The target was the copper chaperone PCu(A)C from Acetobacteraceae.

Target sequence: MKRRVLLATAALTLAGRGNAQPSSMLVAERAWSRPALARIGTAVTYLTLRNDGSAPVRVVGGSTDIAETVEIHESVVDNNVARMRPRPEGVAVPSGGSVRFQPNGLHLMLMKPRADLRAGQIFTITLRLDNGATLDVPVTVAAREPAAGHDGMHH

Starting minibinder sequence: QLFDFDPDTGTYTLRMAFDSDGDDYEFVFIFDRDGRLLGARNVTEDEDISADDAEILYRQLFFP

In silico complex, binder last:
Amino acid sequence: MKRRVLLATAALTLAGRGNAQPSSMLVAERAWSRPALARIGTAVTYLTLRNDGSAPVRVVGGSTDIAETVEIHESVVDNNVARMRPRPEGVAVPSGGSVRFQPNGLHLMLMKPRADLRAGQIFTITLRLDNGATLDVPVTVAAREPAAGHDGMHH
Amino acid sequence: QLFDFDPDTGTYTLRMAFDSDGDDYEFVFIFDRDGRLLGARNVTEDEDISADDAEILYRQLFFP
């Protein structure tokens, strides 16, 4: 009497996984910056990030051709001081969720813009994700947040 | 409270700070009694900021 006792079968049927990450499931909406002067040394971008995917995604940084650096910042009030501090850990966007960057909250701080940002201008911020993907975000320079639903640029 | 009032000058001030790349920056926004922005001071660089430039900076960060 002999038994093929252990089947190592399970270990192999699942080995064929791809490494592609569906970065297309994170969508940036209503990305905007108010007009800014380069001599001030900063500019700020706001947006909404929506995660239509089944896995959480973390935005860990970004870059743009129109400024030296892009930092993720948050506004808090501390001892009667409005403080804008970097979030080096980034911002998580839960599966099926969204995160809004807005005045007095989360924002993209653009350090040392290379030129003035003028109303009607469009520029691109490239966001870096913790899964190794990137997301290109078209940003409109405007006096106020653009209307909902029509700044999708993933096409 | 977030705003301080100086009765000798009749102005309100709002302090703002941010840090970037390990450096701290501090600004003070100055308003008249009617709430009009008069200017700001970059405390870290010891520089006055005109009312026009202060308005742009203030609106970037605080105005909804």

All structures and binding effects described here were computed rather than measured.

The first variant combined R15->H and A51->V in the binder. R15 lay against target V81 and paired its backbone with target A82, while A51 had no stable contact. The variant was predicted to bind worse than its parent, the starting design. It could not be placed reliably on the target, and neither change could be singled out.

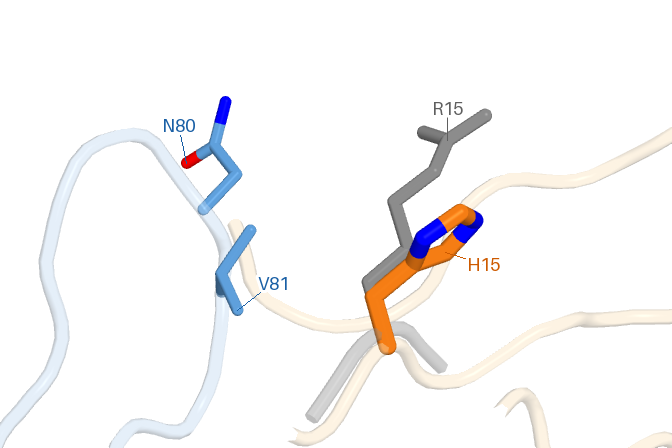
R15->H near target N80 and V81, with the old side chain gray, the new one orange and target residues blue. These views use one predicted model apiece and draw its polar contacts as dashes; the text goes by what most predictions agree on, which may be fewer bonds.

R59->A shortened a binder helix residue whose backbone hydrogen-bonded to target R34. Predicted binding was essentially unchanged, and the parent was kept. A59 made the same bond, suggesting that the arginine side chain added little.

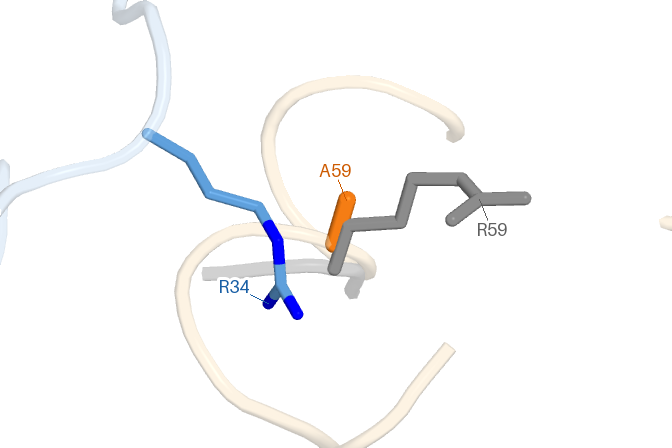
R59->A beside target R34.

L2->Y replaced a binder loop residue that touched target V77 and V81. The change was predicted to impair binding. No reliable pose emerged, so a poor fit of the larger ring remained only a possibility.

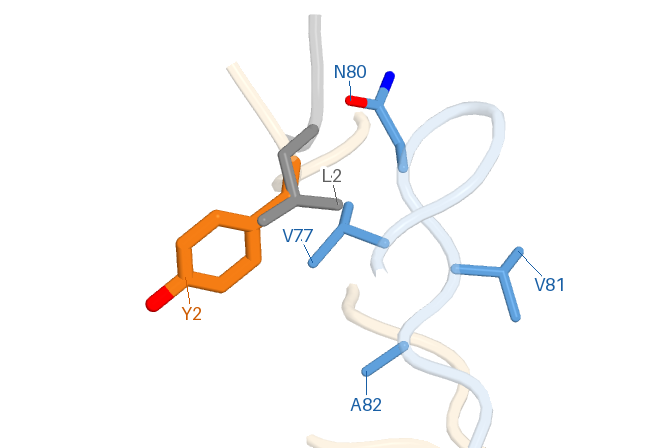
L2->Y with target V77, N80, V81 and A82.

Q1->L and D21->H altered two binder loops. The Q1 backbone hydrogen-bonded to target N80, and D21 only grazed target E71. This variant was predicted to bind worse. Its placement was uncertain, leaving the loss unexplained.

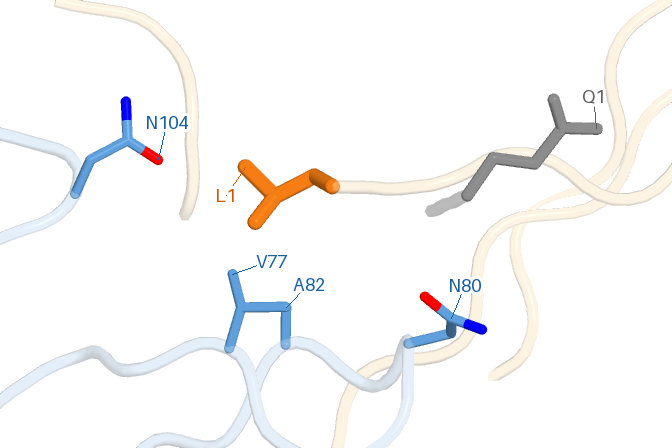
Q1->L laid onto the parent's pose, near target V77, N80, A82 and N104.

F63->E changed a residue in the binder's tail that rested against target R34 and bonded to it through the backbone. The variant was predicted to bind better and became the parent. E63 kept both contacts, and its negative charge probably suited the arginine. Elsewhere, binder F18 gained contact with target T42, while binder D53 lost target I40.

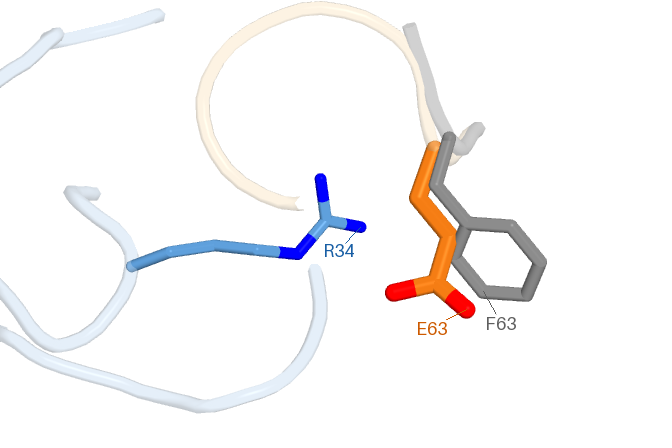
F63->E beside target R34.

L61->F exchanged a binder helix leucine that touched target M84. It was predicted to improve binding greatly and was carried forward. F61 reached target V44, M84 and M109, so the broader ring probably filled this hydrophobic patch more completely. Binder Y25 and F27 also came against target M111 and I40, respectively.

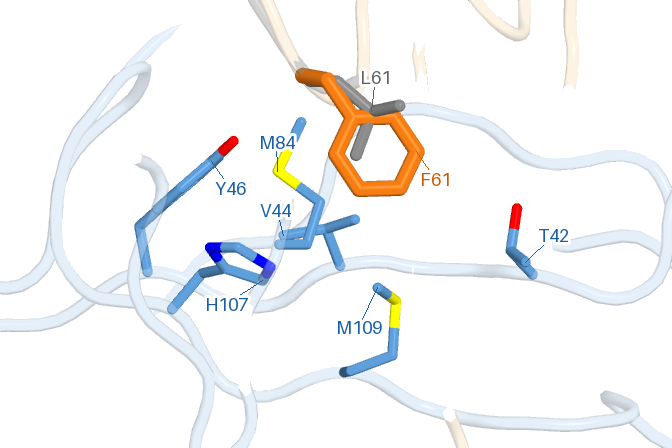
L61->F among target V44, Y46, M84 and M109.

In the binder's third strand, F27->L replaced the ring lying against target I40. The variant was predicted to bind worse. L27 made no lasting target contact, and binder Y25 lost target M111, suggesting that leucine lacked the reach to maintain this packing.

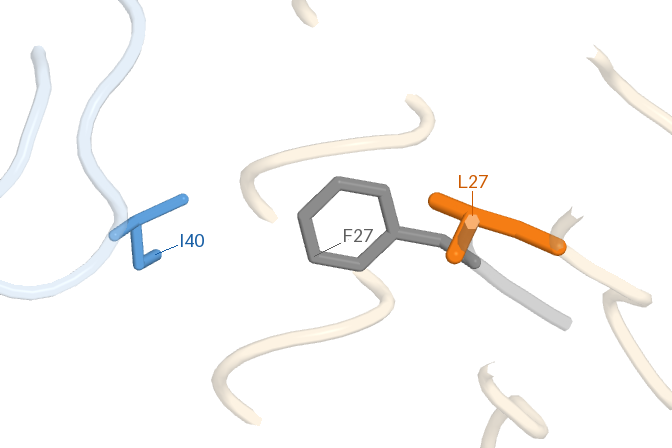
F27->L near target I40.

Q60->V replaced a binder helix residue that hydrogen-bonded to both the side chain and backbone of target T42. This was predicted to impair binding severely. V60 touched target A36, A43 and V44 and kept a backbone bond to target Y46, but the new nonpolar contacts apparently could not replace the glutamine's bonds. Binder F62 and E63 also lost backbone bonds to the target.

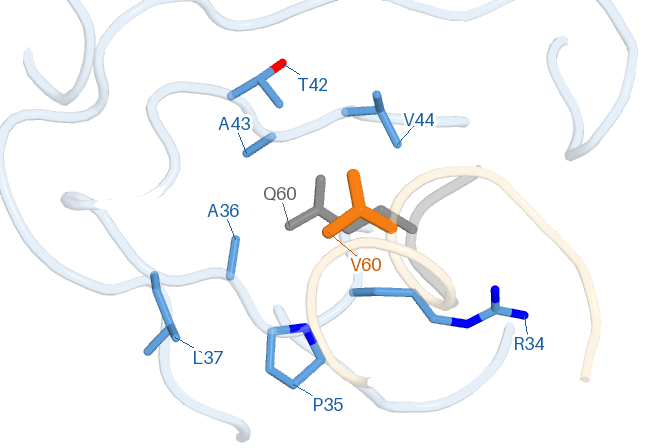
Q60->V with target A36, T42, A43 and V44.

D21->V and F61->W were made together. Binder D21 had brushed target E71, while binder F61 sat on target V44, M84 and M109. The pair was predicted to bind much worse. Yet V21 engaged E71, and W61 added target H107. The bulkier ring may have displaced its neighbors, since binder Q60 lost a bond to target T42 and binder F18 and F27 lost contacts, but its effect was not isolated.

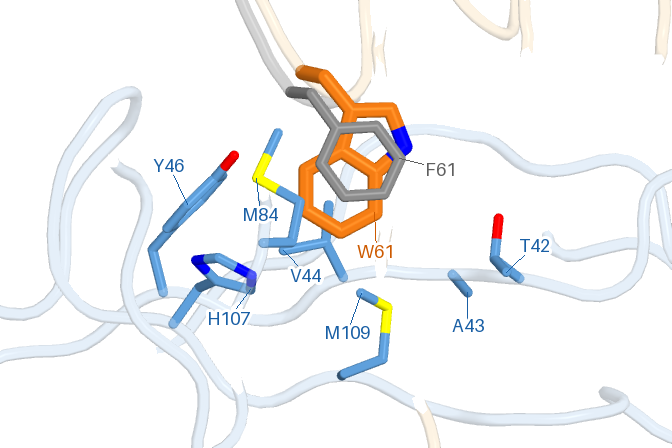
F61->W among target T42, V44, M84, H107 and M109.

I56->L swapped a binder helix residue touching target L37 for its isomer. The swap was predicted to impair binding. L56 still touched L37, and the contacts did not explain the difference.

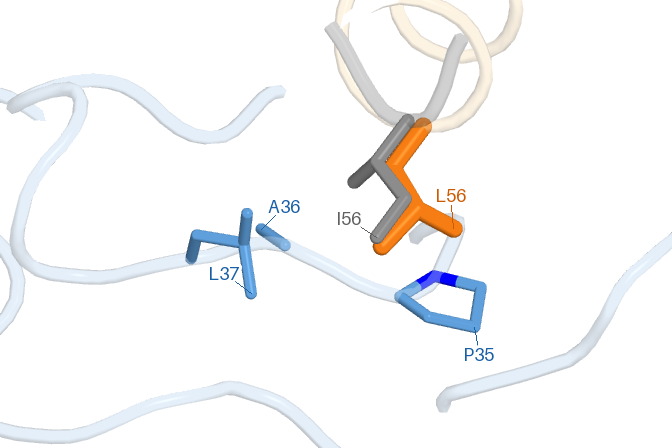
I56->L beside target P35, A36 and L37.

F62->E put a charge where the binder's ring had covered target A82 and M84. The variant was predicted to bind far worse. E62 lost both contacts, and its backbone bonded to target R34 instead of N104. The loss of hydrophobic cover was a likely cause.

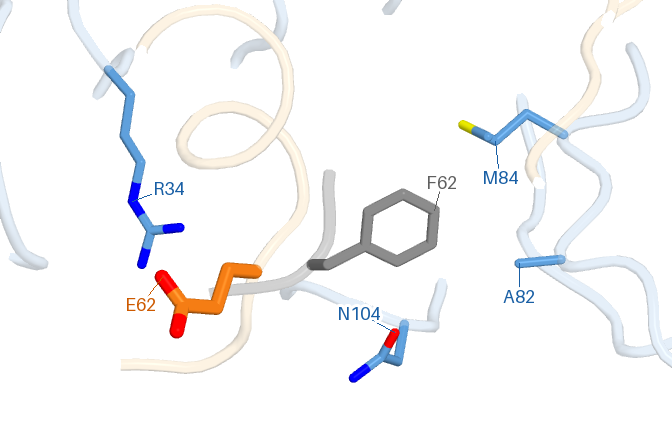
F62->E with target R34, A82, M84 and N104.

L57->I moved the branch point of a binder helix side chain resting on target I40. It was predicted to impair binding sharply. I57 still met I40, but binder F27 lost that residue, and binder F18 and Y25 lost target M111. Leucine's shape may have supported the surrounding packing.

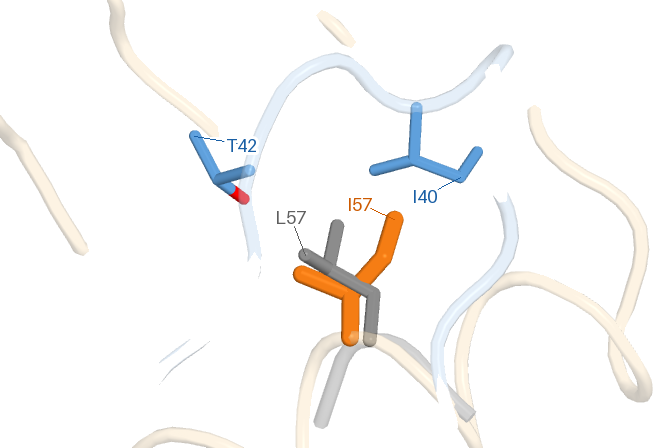
L57->I near target I40 and T42.

F18->E was paired with D53->W. In the binder's second strand, F18 touched target T42, H73, M84, M109 and M111, while D53 in its helix touched target L37 and formed a salt bridge with target R39. The variant was predicted to bind much worse. It had no dependable pose. Burying a charge among methionines, losing the salt bridge, or both could have been responsible.

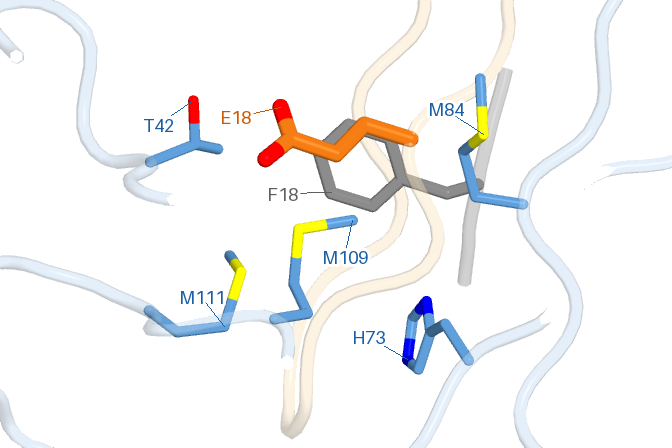
F18->E laid onto the parent's pose, among target T42, H73, M84, M109 and M111.

F18->I replaced the same binder ring, together with D21->Q at the fringe of target E71. This combination was predicted to improve binding and became the parent. I18 kept contact with target M84 and M109, Q21 skimmed target T69 and E71, and binder D19 gained a salt bridge with target R83 and a backbone bond to target H73. A smaller hydrophobic residue may have let the strand settle more favorably, although neither change was tested alone.

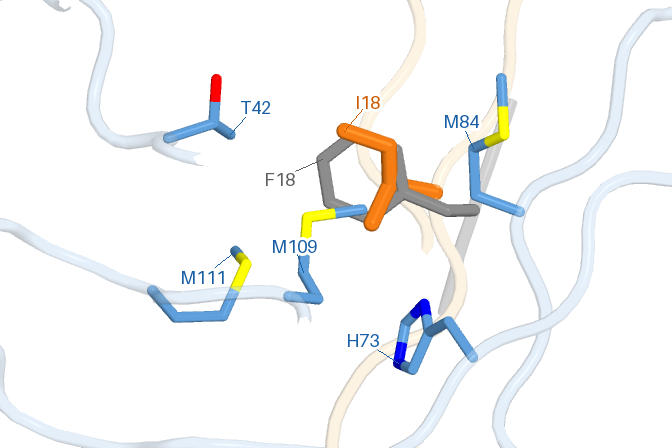
F18->I among target T42, H73, M84, M109 and M111.

D4->P altered a position in the binder's first strand with no persistent target contact. The variant was predicted to bind about equally well and was not adopted. P4 also lacked a stable contact, which probably explained the tolerance.

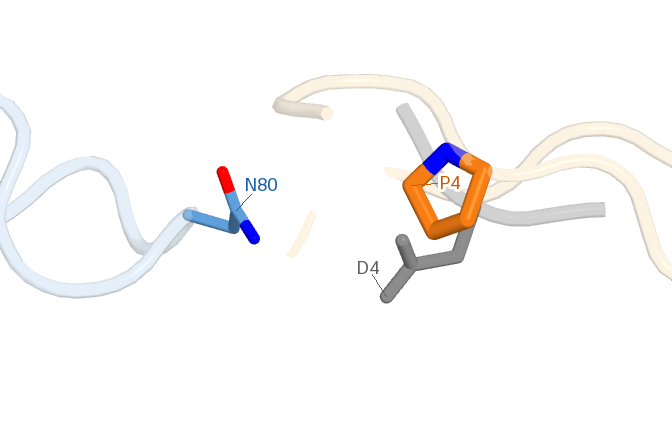
D4->P near target N80.

L57->R put a long, charged side chain in place of the binder leucine on target I40. It was predicted to impair binding heavily. No trustworthy pose was obtained, but arginine plausibly suited neither the nonpolar I40 nor the positive target R39 beside it.

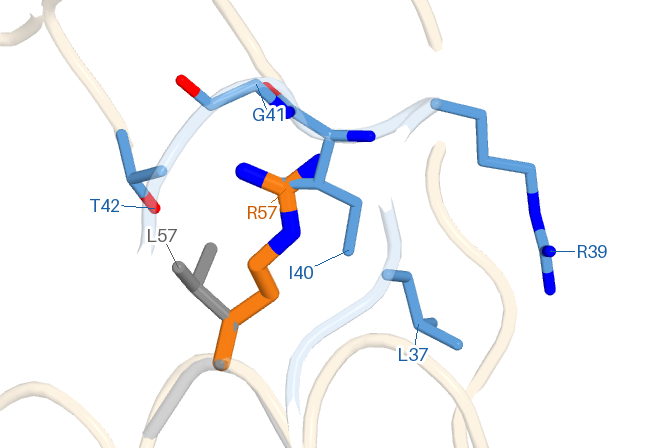
L57->R laid onto the parent's pose, near target L37, R39, I40 and T42.

L2->V shortened the binder residue that now touched target V77, V81 and A82. Predicted binding stayed about level, and the parent was retained. V2 shifted to target N80, which hydrogen-bonded to binder D4 instead of Q1. This end of the binder seemed able to rearrange around a smaller residue.

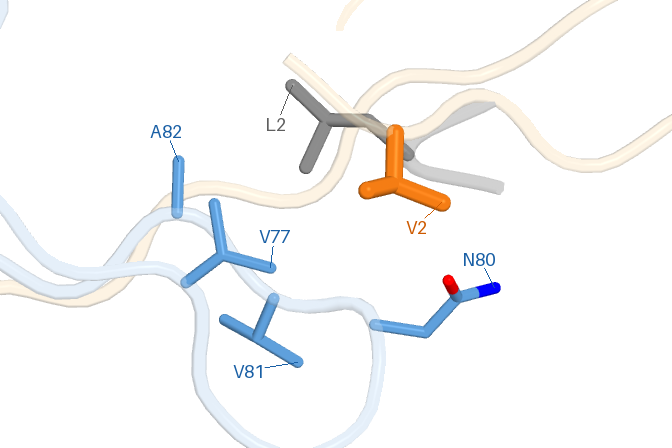
L2->V with target V77, N80, V81 and A82.

F61->L was combined with P64->A. Binder F61 lay on target V44, M84 and M109, and the backbone of binder P64 bonded to target R34. The variant was predicted to bind worse. A64 kept its bond, whereas L61 held only M84. Given the earlier single change at position 61, losing the ring was the likelier cause.

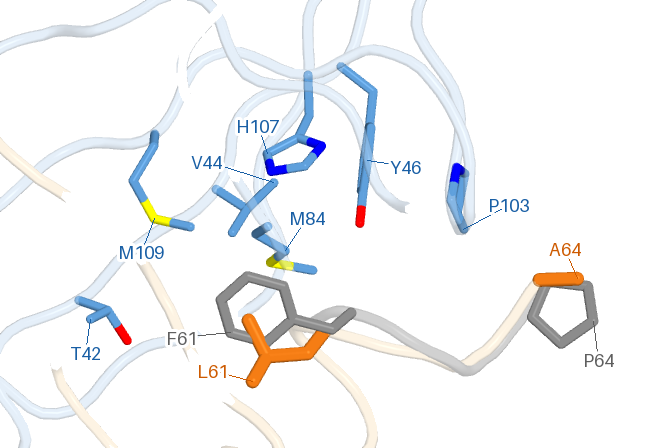
F61->L and P64->A with target V44, M84, P103 and M109.

F62->T placed a small polar residue where the binder had covered target A82 and M84. The change was predicted to impair binding. T62 made only a backbone bond to target R34, from which binder E63 lost its packing and backbone bond. As with glutamate at position 62, the missing hydrophobic contact probably mattered.

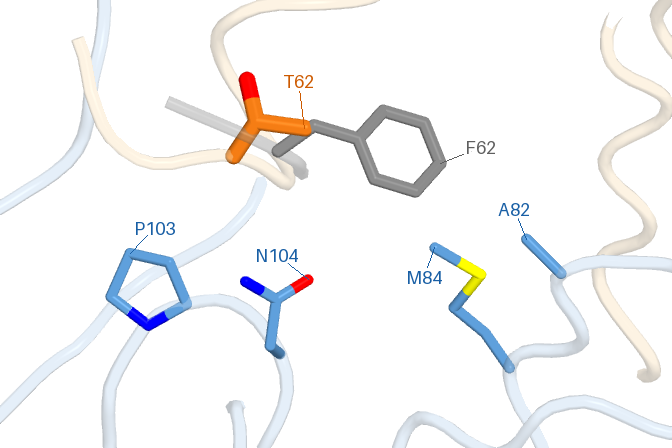
F62->T with target A82, M84, P103 and N104.

The best design overall carried F18->I, D21->Q, L61->F and F63->E. It was predicted to bind far better than the starting design, with a confidently modelled interface.

Final sequence: QLFDFDPDTGTYTLRMAIDSQGDDYEFVFIFDRDGRLLGARNVTEDEDISADDAEILYRQFFEP

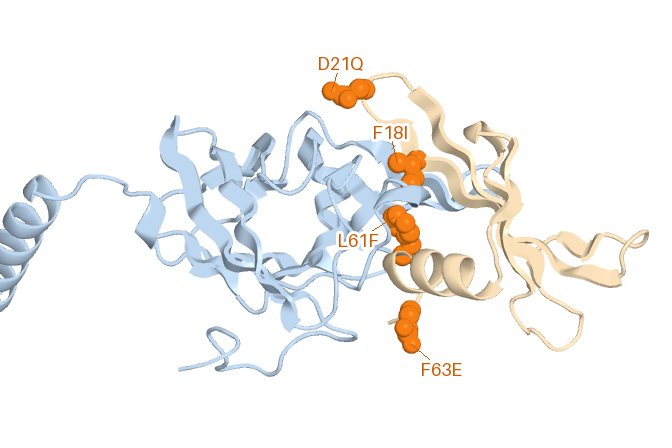
The final complex, with the target pale blue, the binder pale orange and the side chains that differ from the start as orange spheres.

The predictions favored a binder that covered the target's hydrophobic patch at V44, A82, M84 and M109, using phenylalanine at binder positions 61 and 62 and a hydrophobic residue at 18. Against target L37 and I40, they favored the specific shapes of binder F27, I56 and L57. The preferred polar side chains were glutamine at binder position 60, bonding to target T42, and glutamate at 63, forming a salt bridge with target R34. The best model also paired the backbone of binder R15, A17 and D19 with target A82 and M84, and set binder D19 and D24 against target R83 and binder D53 against target R39, although these acids were never tested alone.

Binder positions 4 and 59 tolerated the changes tried, and position 2 accepted valine but not tyrosine. The predictions disfavored polar or charged replacements at binder positions 57 and 62, valine at 60, leucine at 27 or 61, and even isomer swaps at 56 and 57. Glutamate at 18 and tryptophan at 61 also appeared unfavorable, though each was seen only alongside another change.